The target is an archaeal calcineurin-like phosphoesterase domain-containing protein.

Target sequence: MFRYRRKILFEIRKDDWIISDTHFFHNNIIKYCGRPQNHDDLMIYNWNRLVQPSNRIIHGGDLLWSAKDKFLEILPMLRGEKFILVGGNHDKGKRKFIESCGFTFLEEKDLTYNKDGIRILFTHRPIIDNRKIFRGNNVYNVHGHIHEKSMESSKYINICVEHYNYRPIQFSEILKRIRRSKNGSRRC

Starting nanobody, numbered sequentially rather than by an antibody scheme: QVQLQESGGGLVQAGGSLRLSCAVSGSSFTILLGGWYRQAPGKQREFVASILSDGYTAYRDSVKGRFTISRDNAKNTVYLQMNSLKPEDTAVYYCNANVRGLRDGGLASKYWGQGTQVTVSS

Computed backbone of the complex, before any changes:
Amino acid sequence: MFRYRRKILFEIRKDDWIISDTHFFHNNIIKYCGRPQNHDDLMIYNWNRLVQPSNRIIHGGDLLWSAKDKFLEILPMLRGEKFILVGGNHDKGKRKFIESCGFTFLEEKDLTYNKDGIRILFTHRPIIDNRKIFRGNNVYNVHGHIHEKSMESSKYINICVEHYNYRPIQFSEILKRIRRSKNGSRRC
Amino acid sequence: QVQLQESGGGLVQAGGSLRLSCAVSGSSFTILLGGWYRQAPGKQREFVASILSDGYTAYRDSVKGRFTISRDNAKNTVYLQMNSLKPEDTAVYYCNANVRGLRDGGLASKYWGQGTQVTVSS
Repeated sequence: MFRYRRKILFEIRKDDWIISDTHFFHNNIIKYCGRPQNHDDLMIYNWNRLVQPSNRIIHGGDLLWSAKDKFLEILPMLRGEKFILVGGNHDKGKRKFIESCGFTFLEEKDLTYNKDGIRILFTHRPIIDNRKIFRGNNVYNVHGHIHEKSMESSKYINICVEHYNYRPIQFSEILKRIRRSKNGSRRC
Repeated sequence: QVQLQESGGGLVQAGGSLRLSCAVSGSSFTILLGGWYRQAPGKQREFVASILSDGYTAYRDSVKGRFTISRDNAKNTVYLQMNSLKPEDTAVYYCNANVRGLRDGGLASKYWGQGTQVTVSS
């Protein structure tokens, strides 16, 4: 008799805020990804001007590199009631620290959205197996990791800060982007 | 449902010591992170110290060696021992905690205390 662990699914909401690949206090990321020198301050400013105290924040992975003390300094000043992080395999080595900071650490499969004919697969890295993305009707991949780069299909939604002027994006904005893509396809 | 109450502030001479306490009360919870922040008049709130559930500590550079953060999980209390106090340590000190409640489905929430005044006279 096999025992299966009970699966806990976390459903994303339209008013949830999403941010990914912040790399807080990672000096080398400035050169690697062409970030502004003040990228940490810019992300903190944008986070706090947009996120309301009652909102949830969903982080797509790569929260920080190695500067635990500097992150702990700013952590309580970041707005939001609930902090969630979708981690890939490389985040597992930092899981206990991230959880101690008050993040709910989710596996990729635990964050879900499947409503109104749209299904979203949430991953840290873009899904390279095109059969998963293109086999289904309205399947989309929300992902981080590749920073300023882009996948070639409109089925991929890159949520790295480089694409949004170092600000969180509200999930309702992602849904609007998907719906505009669907409507454009129908015109063809 | 969770409340934080600071205590132990007051007036002290330069070179003296104070011990701040932050008691966390409420139904069935675990403290994931406890911390202390301070705010002087006309200044931004600044980090002082934090302690994680595994005992890892972090300090503002200007207080390292003078301040010690600790926690007592049985009492749900976070402490800040402040030694060798200086006039520039004068501020309202705020406790902060990330707390996981059993009835919140394991989600954490952030809480702040109301603050306690620390005044260091020269």

Nothing was measured in the lab, so every structure and every effect described here is a computed prediction.

## Mutant 1: L107D and K110M

Both mutations fell in the nanobody's CDR3. Leu107 lay against the target's Phe10, Lys82 and Thr104, while Lys110 hydrogen-bonded to the backbone of target Leu78 and touched Phe83.

Predicted binding was much weaker, so the starting design remained the template. Asp107 sat near the like-charged target Glu81, and Met110 touched Leu75 but could not replace the hydrogen bond. Either change could have been costly.

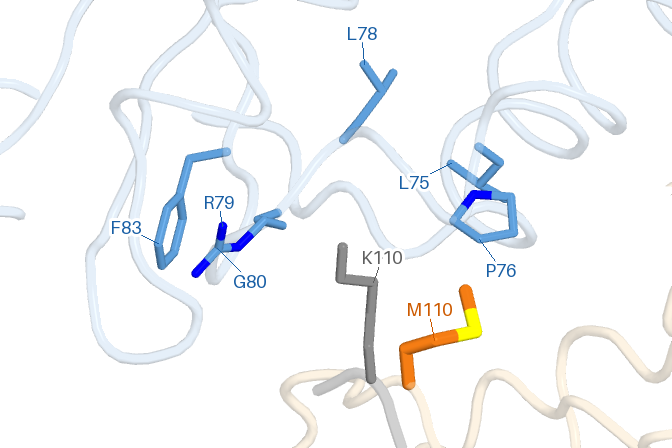
K110M near target Leu75, Leu78 and Phe83, with the old side chain in gray, the new one in orange and target residues in blue. Throughout, dashed lines are the polar contacts of just the one model drawn; the description keeps to bonds found in a majority of the models.

## Mutant 2: N96Y and K110R

In CDR3, Asn96 rested on the target's helical Pro76, and Lys110 had its hydrogen bond to the Leu78 backbone.

This mutant was predicted to bind better and became the template. Tyr96 stayed on Pro76, while Arg110 kept the Phe83 contact and bonded to the backbone of target Leu75, Pro76, Leu78 and Gly80. Arginine's several donors suit the carbonyls exposed where a helix ends, although tyrosine's broader surface may also have helped.

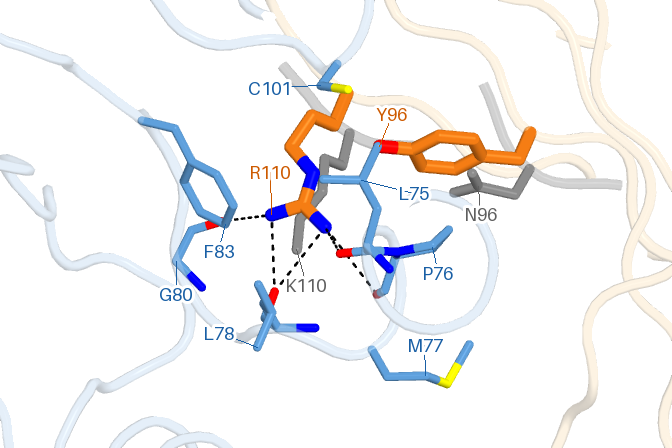
K110R and N96Y with target Leu75, Pro76, Leu78 and Gly80.

## Mutant 3: L52D and Y96F

Leu52 in CDR2 covered the target's Leu72, Phe97 and Ser100, and the binder's Tyr96 lay on Pro76.

Predicted affinity was lower, and neither mutation was kept. Asp52 only grazed target Lys96 and Ser100, and Phe96 touched Leu75 instead of Pro76. Withdrawing leucine from a largely hydrophobic patch is a plausible cause, though the loss of the tyrosine hydroxyl was not tested separately.

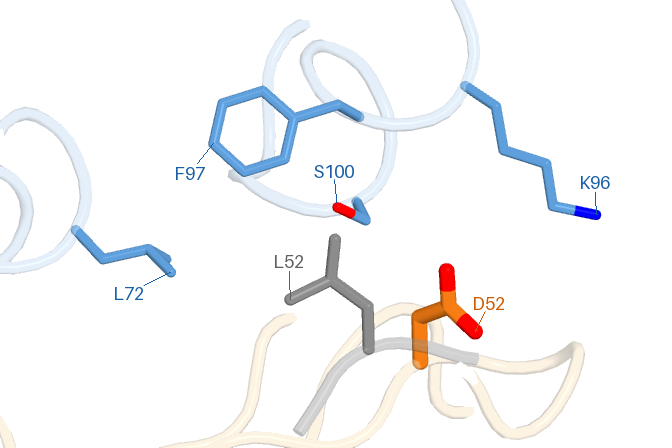
L52D beside target Leu72, Lys96, Phe97 and Ser100.

## Mutant 4: R110E

This mutation reversed the charge of Arg110, the CDR3 residue bonded to the target backbone between Leu75 and Gly80.

The predicted effect was neutral, and the template kept arginine. Glu110 gave up those bonds but formed a salt bridge with target Lys82. One polar interaction apparently compensated for the others, so a positive charge was not essential here.

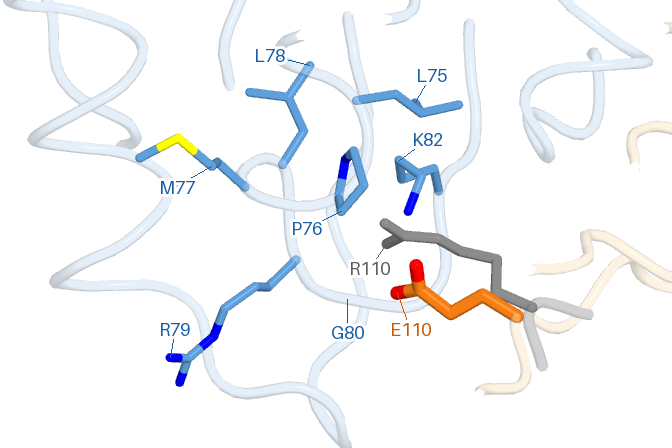
R110E with target Leu75, Leu78, Gly80 and Lys82.

## Mutant 5: Y96R and S109Y

Two CDR3 residues changed: Tyr96, which sat on target Pro76, and Ser109, which hydrogen-bonded to target Lys82.

The result was a far poorer predicted binder, and it was set aside. Arg96 found no stable partner, Tyr109 hardly reached Lys82, and the binder's Arg110 lost its bonds to Leu75 and Leu78. The damage thus seemed to spread along the loop, without pointing to either mutation alone.

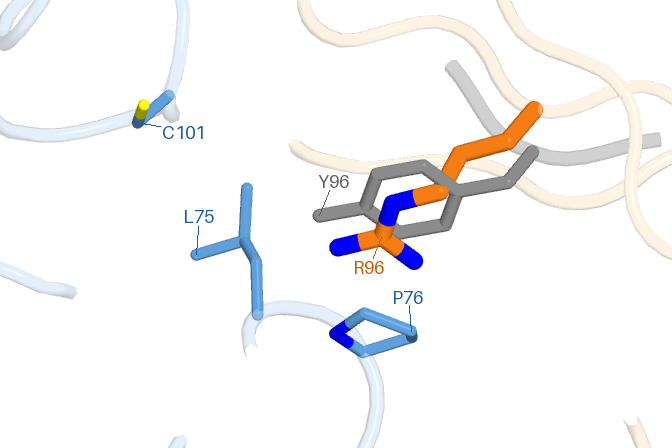
Y96R near target Leu75, Pro76 and Cys101.

## Mutant 6: S53F

In the template, Ser53 of CDR2 made only glancing contact with the target's Ser100.

Predicted binding was essentially unchanged, and serine stayed. Phe53 did no more than brush the same residue. A large hydrophobic ring probably offers little where it finds no surface to cover.

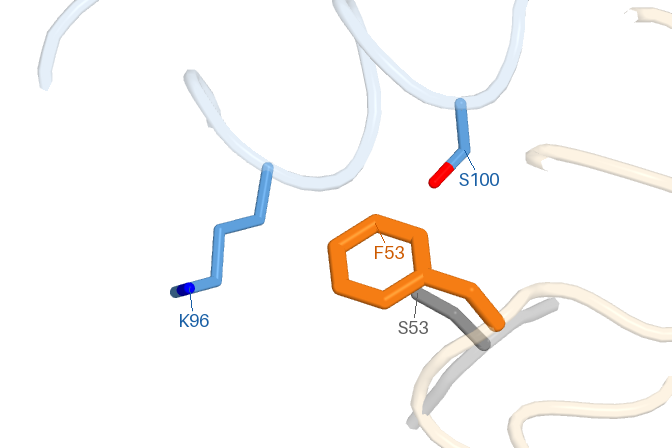
S53F beside target Lys96 and Ser100.

## Mutant 7: L32I and R100E

Leu32 in CDR1 leaned on target Ser100, while the binder's Arg100 in CDR3 formed a salt bridge with target Glu99.

The pair was predicted to bind worse and was dropped. Ile32 still touched Ser100, and Glu100 paired with target Arg3 instead. The new salt bridge may have been a poor substitute, or isoleucine's branching may have fitted less well; the contacts did not settle which.

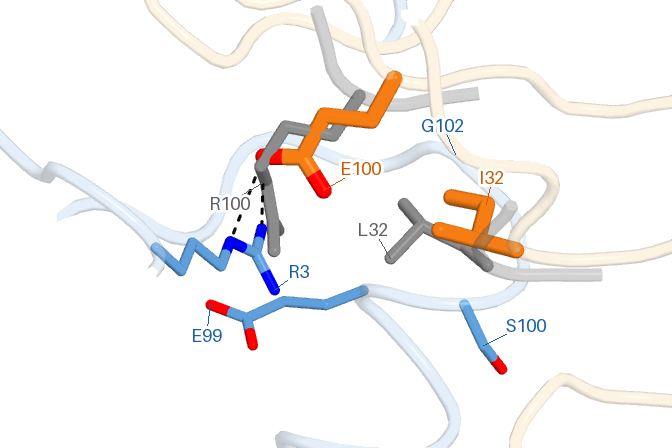
L32I and R100E with target Arg3, Glu99 and Ser100.

## Mutant 8: L52Y and L107F

Two leucines became aromatic. Leu52 in CDR2 had contacted target Leu72, Phe97 and Ser100, and Leu107 in CDR3 had contacted target Thr104.

The predicted effect was strongly negative, leaving the template as it was. Tyr52 lost Leu72, and Phe107 lay against Phe10, Lys82 and Ile84 instead of Thr104. The binder's Tyr56 also lost its hydrogen bond to target Asp69. One or both rings may have been too bulky to preserve the fit.

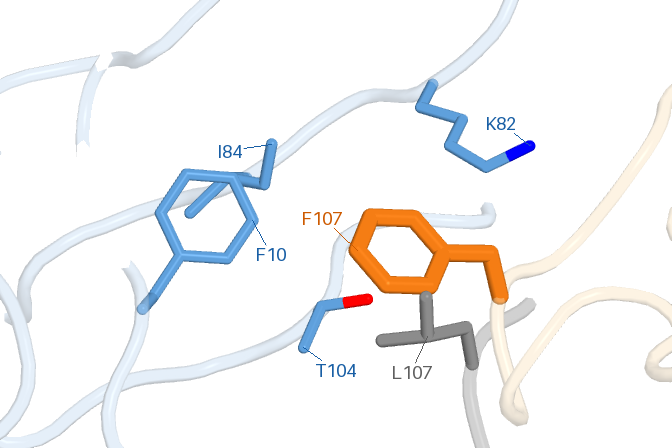
L107F among target Phe10, Lys82, Ile84 and Thr104.

## Mutant 9: S50H

Ser50 in CDR2 lay just within reach of Leu72 on a target helix.

With histidine there, predicted affinity was lower, so serine was retained. His50 did pack against Leu72, but the binder's Ala58 lost contact with target Asp69. The larger side chain may have nudged CDR2 away from the helix, costing more than it gained.

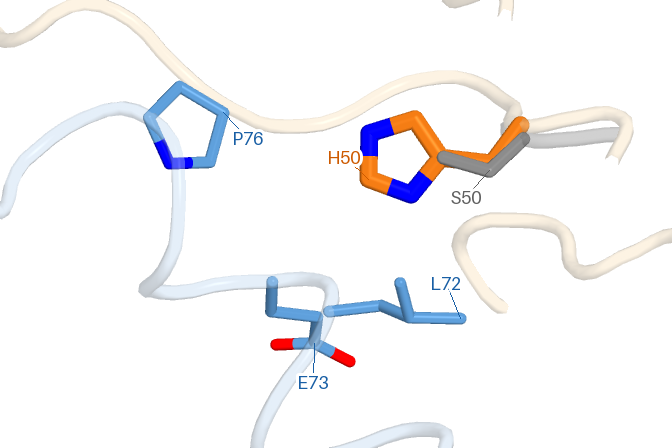
S50H facing target Leu72, Glu73 and Pro76.

## Mutant 10: D104E

The binder's Asp104, in CDR3, only skimmed the target's Lys82.

Lengthening it made no real difference to predicted binding, and the mutation was not adopted. Glu104 had no lasting contact with the target. This position probably remained mostly in solvent, where either acid would serve.

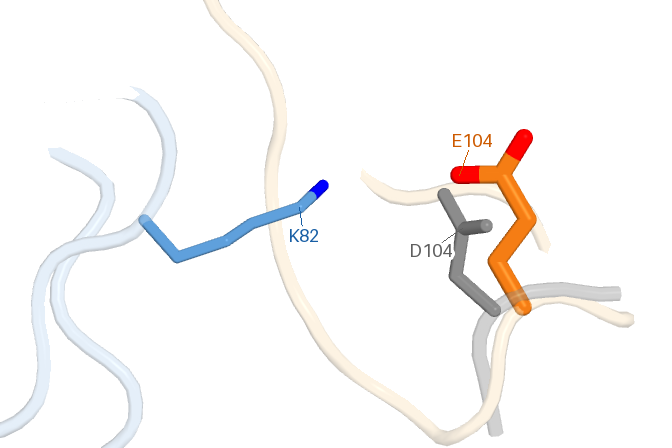
D104E near target Lys82.

## Mutant 11: L32D and N98A

Leu32 in CDR1 touched target Ser100. Asn98 in CDR3 hydrogen-bonded to the backbone of target Ser100 and Cys101 and lay against Cys101 and Gly102.

Predicted binding was stronger, and both mutations entered the template. Asp32 kept the Ser100 contact, whereas Ala98 made only faint contact. Elsewhere, the binder's Arg100 gained a bond to the Glu99 backbone, and its Tyr56 and Ala58 settled on target Leu72. Less bulk may have let the loops seat better despite the lost hydrogen bonds, but neither mutation was tested alone.

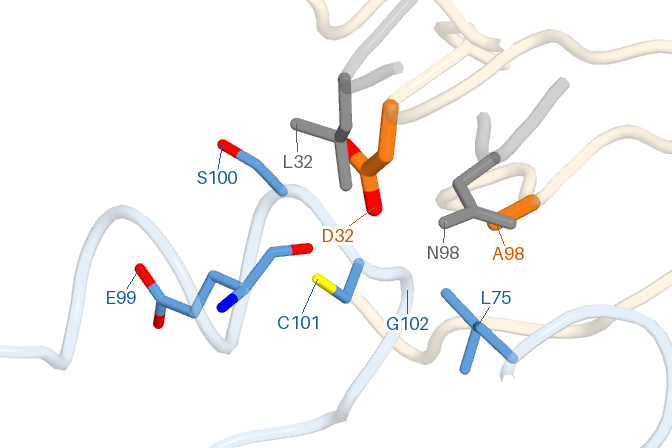
N98A and L32D with target Glu99, Ser100, Cys101 and Gly102.

## Mutant 12: S109T

This mutation added a methyl group to Ser109, the CDR3 residue hydrogen-bonded to target Lys82.

The predicted effect was positive, making this mutant the new template. Thr109 preserved the bond and also packed against target Glu81. Threonine probably supplied a little extra surface while keeping the hydroxyl in place, which the much longer tyrosine of mutant 5 had not done.

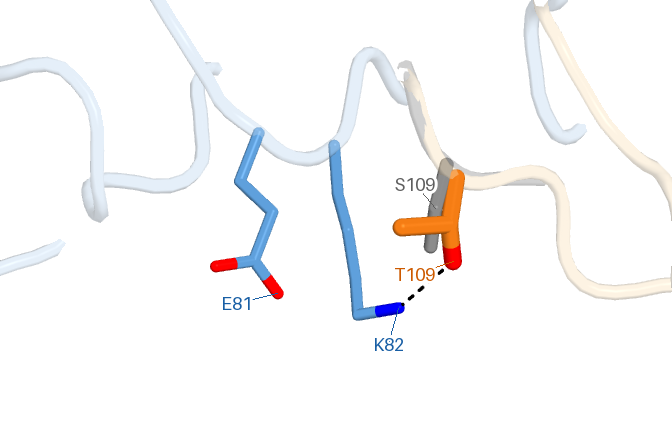
S109T beside target Glu81 and Lys82.

## Mutant 13: Y59R and L107F

Tyr59 in CDR2 had marginal contact with target Glu73, and Leu107 in CDR3 rested on target Phe10 and Thr104.

This combination was predicted to bind far worse and was discarded. Arg59 made no persistent contact, while Phe107 kept leucine's partners and added Ile8. These contacts do not explain the drop. Phe107 also appeared in mutant 8, which casts suspicion on it, but it was never tried alone.

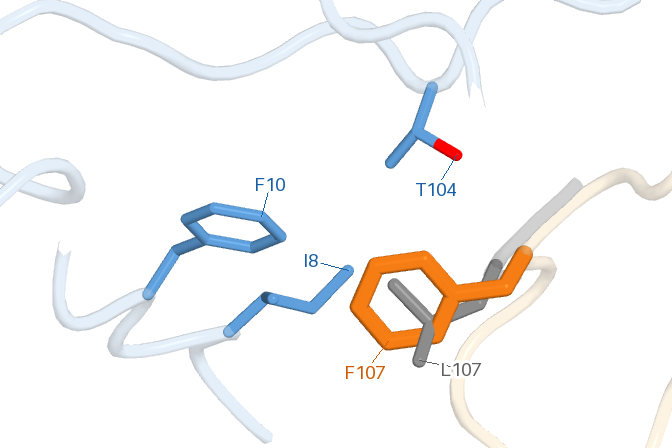
L107F with target Ile8, Phe10 and Thr104.

## Mutant 14: R110V

Arg110 in CDR3 now bonded to the backbone of target Leu75, Leu78 and Gly80. It also touched Glu81 and Phe83, and shared a main-chain hydrogen bond with Glu81.

Predicted affinity was much lower with valine, so arginine stayed. The nanobody shifted on the target, leaving Val110 in faint contact with Cys101 and Gly102. Given that glutamate had been tolerated in an earlier template, this position seems to need length and a polar tip, and valine has neither.

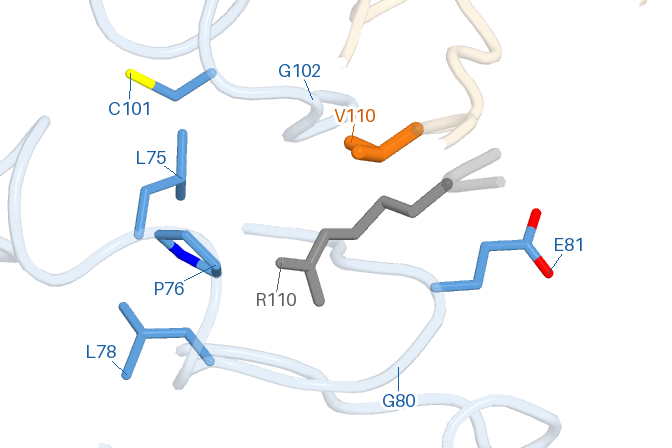
R110V with target Leu75, Leu78, Gly80, Glu81, Cys101 and Gly102.

## Mutant 15: A108M

Ala108 in CDR3 sat against target Gly102, with its backbone hydrogen-bonded to target Thr104.

The mutant was a much poorer predicted binder and was not carried forward. Met108 kept that bond and spread over Gly102, Phe103 and Thr104. However, the binder's Arg100 lost its bonds to the Glu99 and Phe103 backbone, and its Asp32 left Gly102. Methionine probably crowded its neighbours off this stretch of the target.

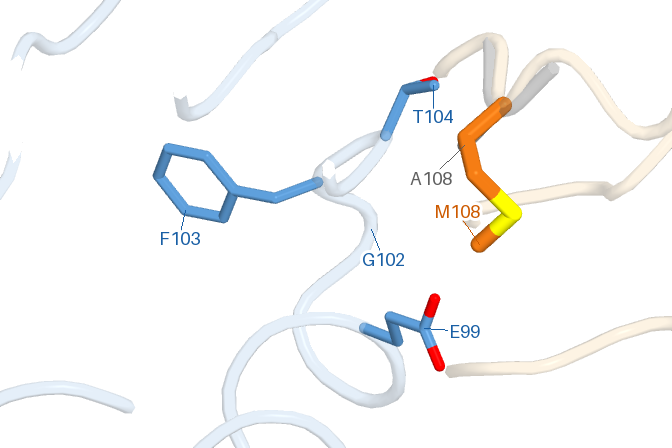
A108M against target Gly102, Phe103 and Thr104.

## Mutant 16: R100L

The binder's Arg100, in CDR3, donated hydrogen bonds to the backbone of target Glu99 and Phe103.

Predicted binding was weaker with leucine, and the template stood. Leu100 touched target Arg3 instead. Like the glutamate in mutant 7, leucine has no side-chain donor for backbone carbonyls, which likely accounts for the loss.

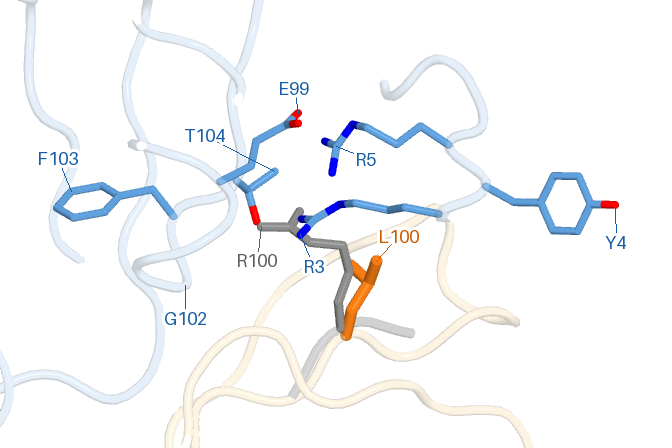
R100L with target Arg3, Glu99 and Phe103.

## What the predictions favor

The best design was mutant 12, carrying L32D, N96Y, N98A, S109T and K110R. It was predicted to bind far better than the starting nanobody, with a confidently modelled interface.

Final sequence: QVQLQESGGGLVQAGGSLRLSCAVSGSSFTIDLGGWYRQAPGKQREFVASILSDGYTAYRDSVKGRFTISRDNAKNTVYLQMNSLKPEDTAVYYCYAAVRGLRDGGLATRYWGQGTQVTVSS

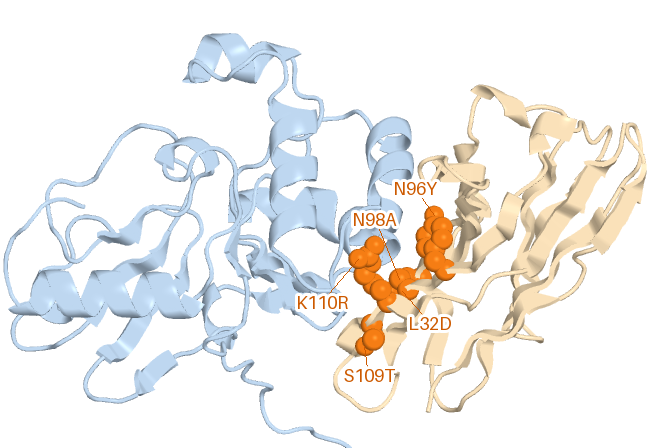
The whole final complex, with the target in pale blue, the binder in pale orange and the side chains that differ from the start as orange spheres.

The predictions favor long, polar side chains that reach the target's exposed backbone. The binder's Arg110 served the stretch from Leu75 to Gly80, although glutamate offered a comparable alternative through Lys82, and its Arg100 served Glu99 and Phe103. Between these arginines, compact residues fared best: Ala108 against target Gly102, and Thr109 against Glu81 and Lys82.

Hydrophobic contacts completed the modelled interface. The binder's Leu52, Tyr56 and Ala58 gathered around target Leu72, its Tyr96 covered Pro76, and its Leu107 lay on Phe10 and Thr104. The support for Leu52, Tyr96 and Leu107 came only from paired mutations, as did that for Asp32 with Ala98 near target Ser100 to Gly102. Binder positions 53 and 104 were indifferent to the changes tried.

The predictions argue against aliphatic replacements for either arginine, against extra bulk at binder positions 50 and 108 and, less certainly, against charged or aromatic residues at 52 and 107. On this target, they favor a new contact only when it leaves the neighbouring ones in place.